# Designing a nanobody against the toxin RelE

The target is the bacterial addiction module toxin RelE: MKPAIFHPAARETIRAFPTAVKRDLGKAILDLQKGHHLGMPLSRPMPEVAVGVEELRIRDEAGIYRTFYFKKSKRGILIPHACVKKTQKTPKHEVALARKRLKEMWDEEQQTHDRA

The starting nanobody, numbered sequentially along its chain: QVQLVESGGGSVQAGGSLRLSCAASGSTSSIKVMGWFRQAPGKEREGVAALFTGDGDTYYANSVKGRFTVSLDNAKNTVYLQMNSLKPEDTALYYCAASRLRYISLKPSGYYQYWGQGTQVTVSA

Here is the predicted structure of the unmutated complex.
Amino acid sequence: MKPAIFHPAARETIRAFPTAVKRDLGKAILDLQKGHHLGMPLSRPMPEVAVGVEELRIRDEAGIYRTFYFKKSKRGILIPHACVKKTQKTPKHEVALARKRLKEMWDEEQQTHDRA
Amino acid sequence: QVQLVESGGGSVQAGGSLRLSCAASGSTSSIKVMGWFRQAPGKEREGVAALFTGDGDTYYANSVKGRFTVSLDNAKNTVYLQMNSLKPEDTALYYCAASRLRYISLKPSGYYQYWGQGTQVTVSA
């Protein structure tokens, strides 16, 4: 089972999600860790962040809780960013944050590889 | 603790219409998603359409978009599937399903906790 690896900012955002949302998100992440493919509408490809990035979408009355992930890393399931918005389309600002934070996680991965 | 009973299946000619109903009873307050799946002989069960019970927002399989409409009558705890422009390939056993999860999946296994017995839809050429 692959580990789930959270960017610190994503972990903090997810910690603030409602308990019921975190439970449902946990099930989806566990399925990813087991190697299951998640499809639309739960998981939406997000190539505007990077090739291979997808977005989990969990809904309640406050909006759509979005969690970005990348599962092709040797480290496991990378989770660079999360947010909640009422809009169906992911705002450009959130896409930019996801891209930036994924790059930070990739750079950390390269640093570990160079030390090995 | 949730029972789902489908009705409305039958035989029609291609191009015809049918309306399926699924009445939910029991501990229905926990249900966040209701939807329809179908299984043709020799094929795997596949998702057709689903909605969020809270706001009524919907999702459709590509094969049925524009032809099928899923809807909910909250007062009766009943979800409907209006099937228009039916094709022979729509022939299948149609199942109602309900989920406590706050997301829609068109994959049946592991995502829906309650299932009806199914109602047959047969579309002849």
């Amino acid at each position: 089972m692959k580990p789930a690896i959270f960017h610190p900012a994503a972990r903090e955002t997810i910690r603030a999600f409602p308990t019921a949302v975190k439970r449902d998100l946990g099930k989806a992440i566990l399925d990813l860790q087991k190697g299951h493919h998640l499809g639309m509408p739960l998981s939406r490809p997000m190539p505007e962040v990077a090739v291979g990035v997808e977005e989990l979408r969990i809904r309640d009355e406050a909006g759509i809780y979005r969690t970005f992930y990348f599962k092709k890393s040797k480290r496991g399931i990378l989770i660079p960013h999360a947010c909640v918005k009422k809009t169906q389309k992911t705002p450009k600002h959130e896409v930019a944050l996801a891209r930036k934070r994924l790059k930070e996680m990739w750079d950390e991965e390269q640093q570990t590889h160079d030390r090995a | 603790q949730v029972q789902l009973v489908e009705s409305g299946g039958g035989s029609v000619q291609a191009g015809g219409s049918l309306r399926l109903s699924c009445a939910a009873s029991g501990s229905t307050s926990s249900i966040k998603v209701m939807g329809w799946f179908r299984q043709a002989p020799g094929k795997e069960r596949e998702g057709v359409a689903a909605l969020f019970t809270g706001d009524g927002d919907t999702y459709y399989a590509n094969s049925v978009k524009g032809r099928f409409t899923v809807s909910l009558d909250n007062a009766k705890n009943t979800v409907y599937l209006q099937m228009n422009s039916l094709k022979p390939e729509d022939t299948a056993l149609y199942y109602c399903a309900a989920s406590r999860l706050r997301y829609i999946s068109l994959k049946p296994s592991g995502y829906y906790q309650y299932w009806g017995q199914g109602t047959q839809v047969t579309v002849s050429a």

Every structure and outcome described here is a computed prediction, and none has been checked by experiment.

## CDR3 and CDR2 across the target surface

What happens with Y103M? The binder's Tyr103, in CDR3, lies against the target's Asp24, Leu42 and Ile58. Predicted affinity rises, and this variant becomes the baseline. Methionine keeps those neighbours and also reaches Lys27 and Ala28 on the target's helix. A flexible, nonpolar chain probably fits between helix and strand better than a rigid ring.

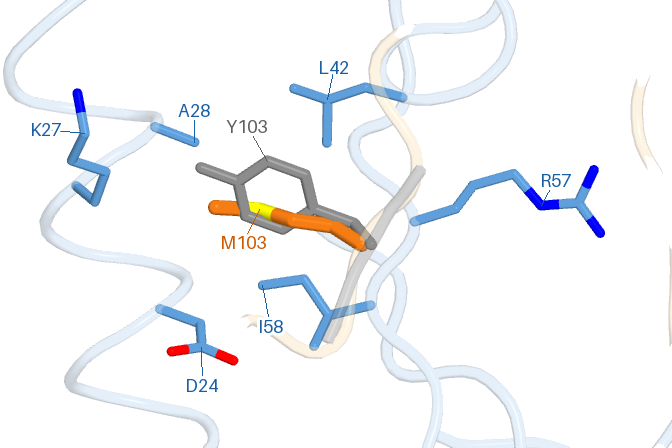
Y103M among the target's Asp24, Lys27, Ala28, Leu42 and Ile58, with the old side chain gray, the new one orange and target residues blue. Throughout, dashed lines are the polar contacts of just the one model drawn; only those that persist from model to model count as bonds in the text.

How does the binder respond to F52L+L101E+K107R? Its Phe52, in CDR2, rests on the target's Arg59, while in CDR3, Leu101 touches the target's Asp24 and Lys107 grazes its Gly39. The variant is predicted to bind far more weakly and has no reliable placement on the target. Losing a ring beside arginine could hurt, as could putting an acid near aspartate, but the three mutations cannot be judged separately.

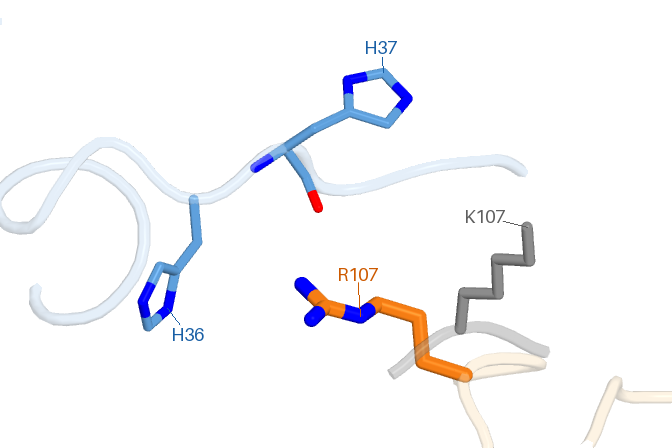
K107R near the target's His36 and His37, with the variant laid onto the earlier design's pose.

What does Y59I do, given that the binder's Tyr59, in CDR2, leans on the target's Pro41? Predicted affinity falls steeply. Isoleucine still touches the proline, but the binder's Ile104 loses its own contact there, and its Asp57 loses a hydrogen bond to the target's Gln88. A branched chain may be a poor substitute for a flat ring against proline.

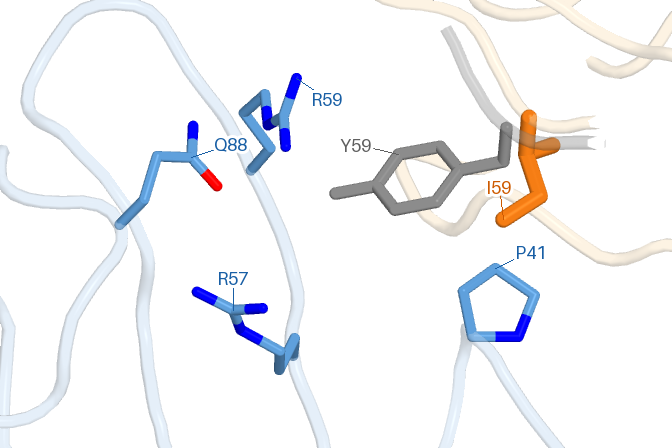
Y59I with the target's Pro41, Arg57, Arg59 and Gln88.

And P108M, at a CDR3 proline that makes no lasting contact with the target? The predicted effect is positive, and the mutation joins the baseline. Methionine settles against the target's Asp31, His36 and Leu38, and the binder's Ser105 gains a hydrogen bond to the backbone of that leucine. Covering this surface apparently outweighs a lost salt bridge between the binder's Arg102 and the target's Asp24.

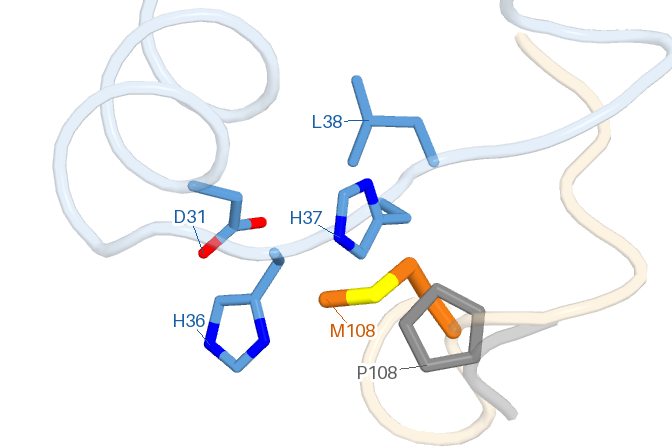
P108M beside the target's Asp31, His36, His37 and Leu38.

## Around the target's Arg59

What follows from F52K, which puts lysine where the binder's Phe52 meets the target's Arg59? Predicted affinity drops sharply, and no dependable bound arrangement emerges. An aromatic face can pair favorably with arginine's charged group, so removing it and introducing a like charge is plausibly a double penalty.

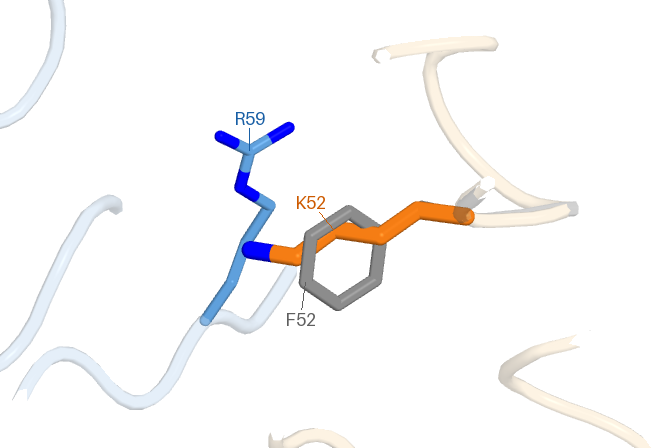
F52K beside the target's Arg59, with the variant laid onto the earlier design's pose.

How much does the side chain matter in R102N? The binder's Arg102, in CDR3, touches the target's Ala20 and uses its backbone to hydrogen-bond with the target's Asp24 and the backbone of Arg59. This variant is predicted to bind more weakly. Both hydrogen bonds survive, but the Ala20 contact disappears, suggesting that arginine's reach contributes. Its charge may also suit the nearby acid, even without a steady salt bridge.

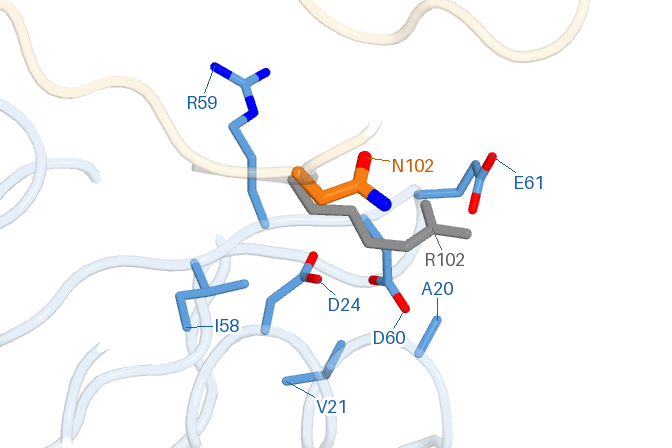
R102N among the target's Ala20, Asp24, Arg59 and Asp60.

What comes of V33I+G54S+D57E? Neither Val33 in the binder's CDR1 nor Gly54 in its CDR2 holds a steady target contact, while its Asp57 lies against the target's Arg59 and forms a salt bridge with it. Predicted affinity rises, and all three mutations enter the baseline. On the binder, Ser54 adds a hydrogen bond to that arginine as Tyr59 loses one, Glu57 keeps the salt bridge, and Ile33 still has no steady contact. The rearranged polar contacts may explain the gain, but no single mutation can be credited.

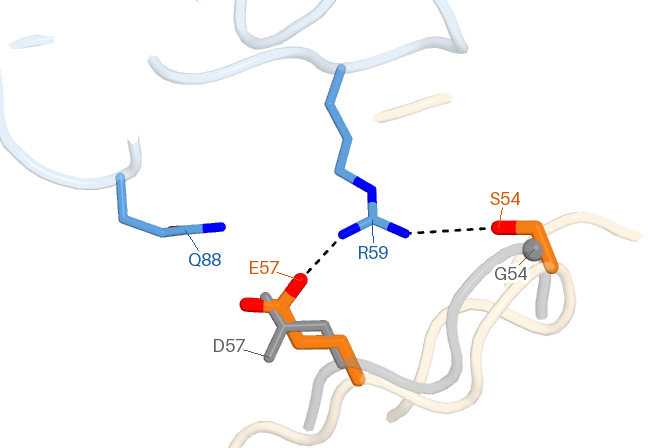
G54S and D57E with the target's Arg59 and Gln88.

## The target's helix, strand and Pro41 loop

Where does Y111E lead? The binder's Tyr111, in CDR3, covers the target's Lys27, Asp31 and Leu42 and hydrogen-bonds to that aspartate. The predicted effect is strongly negative, with no trustworthy docking. Glutamate lacks the ring's broad surface and would probably bring negative charge close to the target's Asp31.

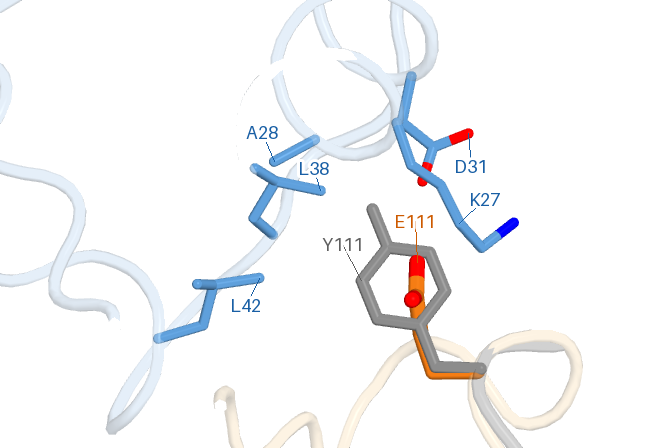
Y111E with the target's Lys27, Ala28, Asp31, Leu38 and Leu42.

What about F52N, which replaces the binder's ring against the target's Arg59 with a neutral amide? The variant is predicted to bind much more weakly. Asparagine only brushes the arginine, and the binder's Ser54 and Arg102 lose their hydrogen bonds to it. Since no positive charge is added this time, the ring itself seems to matter, perhaps by holding the arginine in place for its other partners.

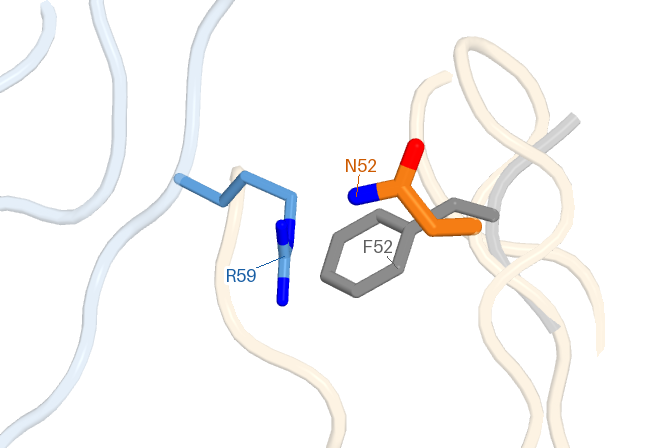
F52N next to the target's Arg59.

How does I104D fare? The binder's Ile104, in CDR3, presses against the target's Pro41 and shares a backbone hydrogen bond with its Leu42. Predicted affinity falls. The backbone bond persists, but the proline contact is lost, and the binder's Lys107 leaves the target's Leu38 and Gly39. A charged, water-loving group is probably a poor cover for proline's nonpolar ring.

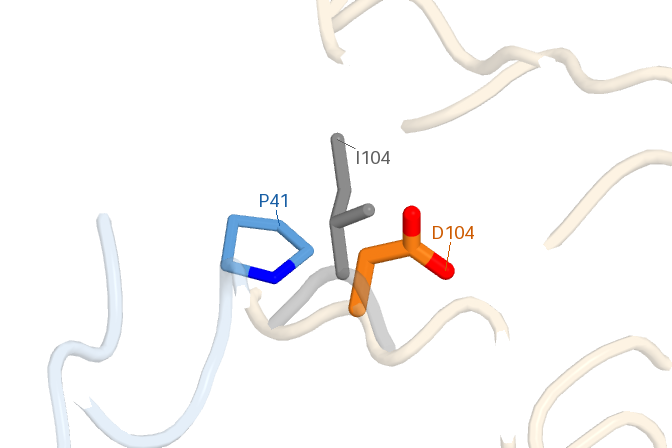
I104D beside the target's Pro41.

What changes with Y59F, which removes just the hydroxyl from the binder's tyrosine on the target's Pro41? Predicted affinity is essentially unchanged, so the baseline keeps tyrosine. Phenylalanine maintains the proline contact. Set beside Y59I, this suggests that the aromatic ring does the work and the hydroxyl is dispensable.

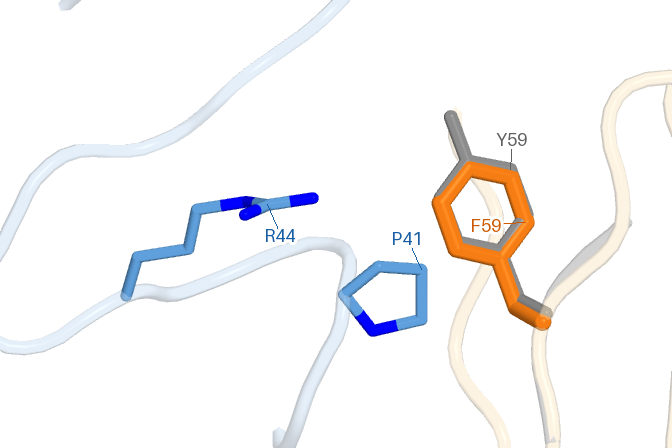
Y59F with the target's Pro41 and Arg44.

What does Y111D do where the binder's tyrosine spans the target's Lys27, Asp31 and Leu42? The predicted effect is negative, though less severe than with glutamate. Aspartate forms a salt bridge with the target's Lys27 but sits near the like charge of its Asp31. The ring's contacts vanish, along with hydrogen bonds from the binder's Ser105 and Leu106 to the target's loop. The new salt bridge apparently cannot repay these losses.

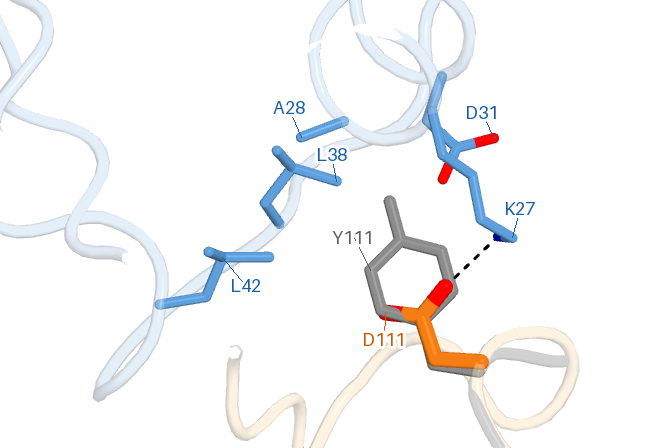
Y111D with the target's Lys27, Ala28, Asp31, Leu38 and Leu42.

Does length matter in D55E, at a CDR2 aspartate that forms a salt bridge with the target's Arg59? The variant is predicted to bind about as tightly as the baseline, which keeps aspartate. Glutamate preserves the bridge, although the binder's Ser54 loses its hydrogen bond to the arginine. Either acid seems able to supply the charge.

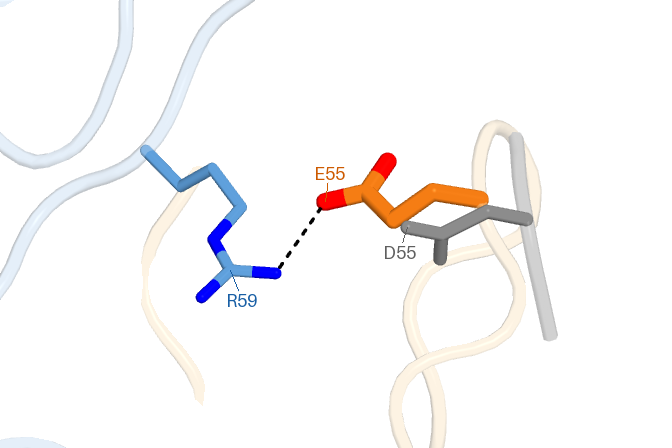
D55E beside the target's Arg59.

## CDR3 along the target's loop

What happens when M108P restores the binder's original proline in place of the methionine touching the target's Asp31, His36 and Leu38? Predicted affinity falls a long way. Proline makes no lasting target contact, and the binder's Ser105 loses its hold on the target's Leu38 and Leu42. Together with P108M, this suggests that methionine both covers its own patch and helps seat the neighbouring stretch of CDR3.

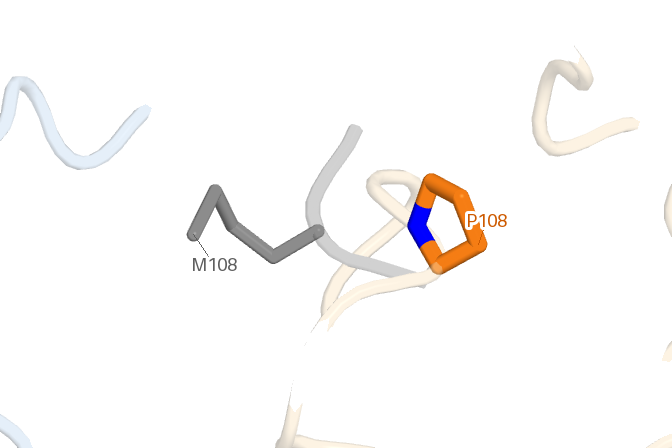
M108P, with the old binder laid onto the new pose and no target residue close enough to be drawn.

And I104V, which trims one carbon from the binder's isoleucine against the target's Pro41? The predicted effect is neutral, and isoleucine stays. Valine retains the proline contact and the backbone bond to the target's Leu42, though the binder's Ser105 and Leu106 lose hydrogen bonds to the loop. Compared with I104D, this points to nonpolar character mattering more than exact size.

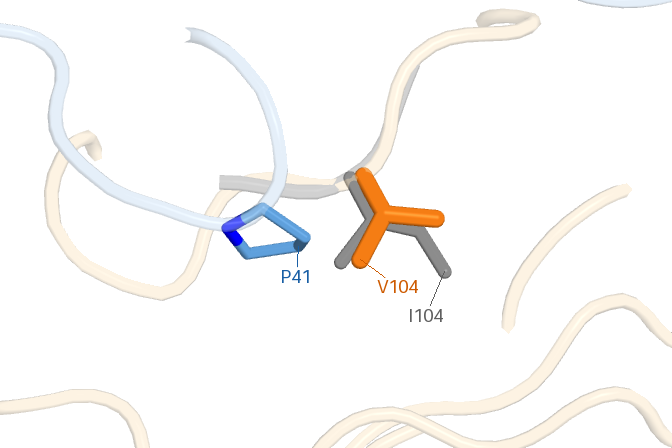
I104V against the target's Pro41.

## The whole interface

The best design overall carries V33I+G54S+D57E+Y103M+P108M. It is predicted to bind far more tightly than the starting nanobody, through a confidently modelled interface.

Its sequence is: QVQLVESGGGSVQAGGSLRLSCAASGSTSSIKIMGWFRQAPGKEREGVAALFTSDGETYYANSVKGRFTVSLDNAKNTVYLQMNSLKPEDTALYYCAASRLRMISLKMSGYYQYWGQGTQVTVSA

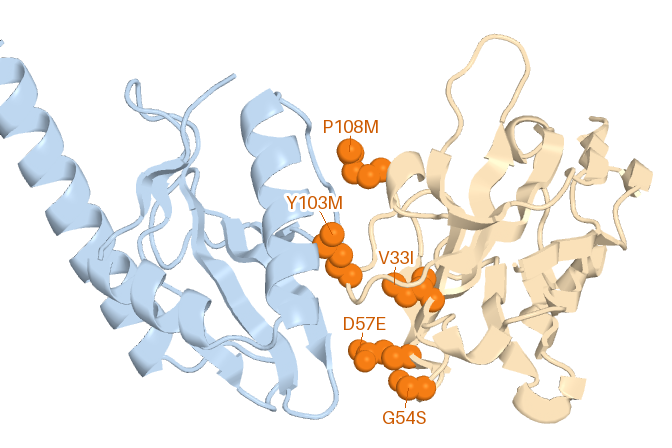
The final complex, with the target pale blue, the binder pale orange and the side chains that differ from the start as orange spheres.

So what does RelE want from a binder? Around the target's Arg59, the predictions favor an aromatic ring at binder position 52, accompanied by acids at 55 and 57, with either aspartate or glutamate serving at 55. Over the target's Pro41, they favor an aromatic residue at binder position 59 and a branched nonpolar one at 104.

Along the target's helix and adjoining loop, they favor methionine at binder positions 103 and 108, tyrosine at 111, and the long arginine at 102, whose backbone ties CDR3 to the target's helix and strand.

The predictions argue against giving up the rings at binder positions 52, 59 or 111, placing acids at 104 or 111, shortening 102 to asparagine, or returning 108 to proline. Even beside the target's charged residues, broad, well-fitted side chains appear to matter, and an added salt bridge need not make up for losing one.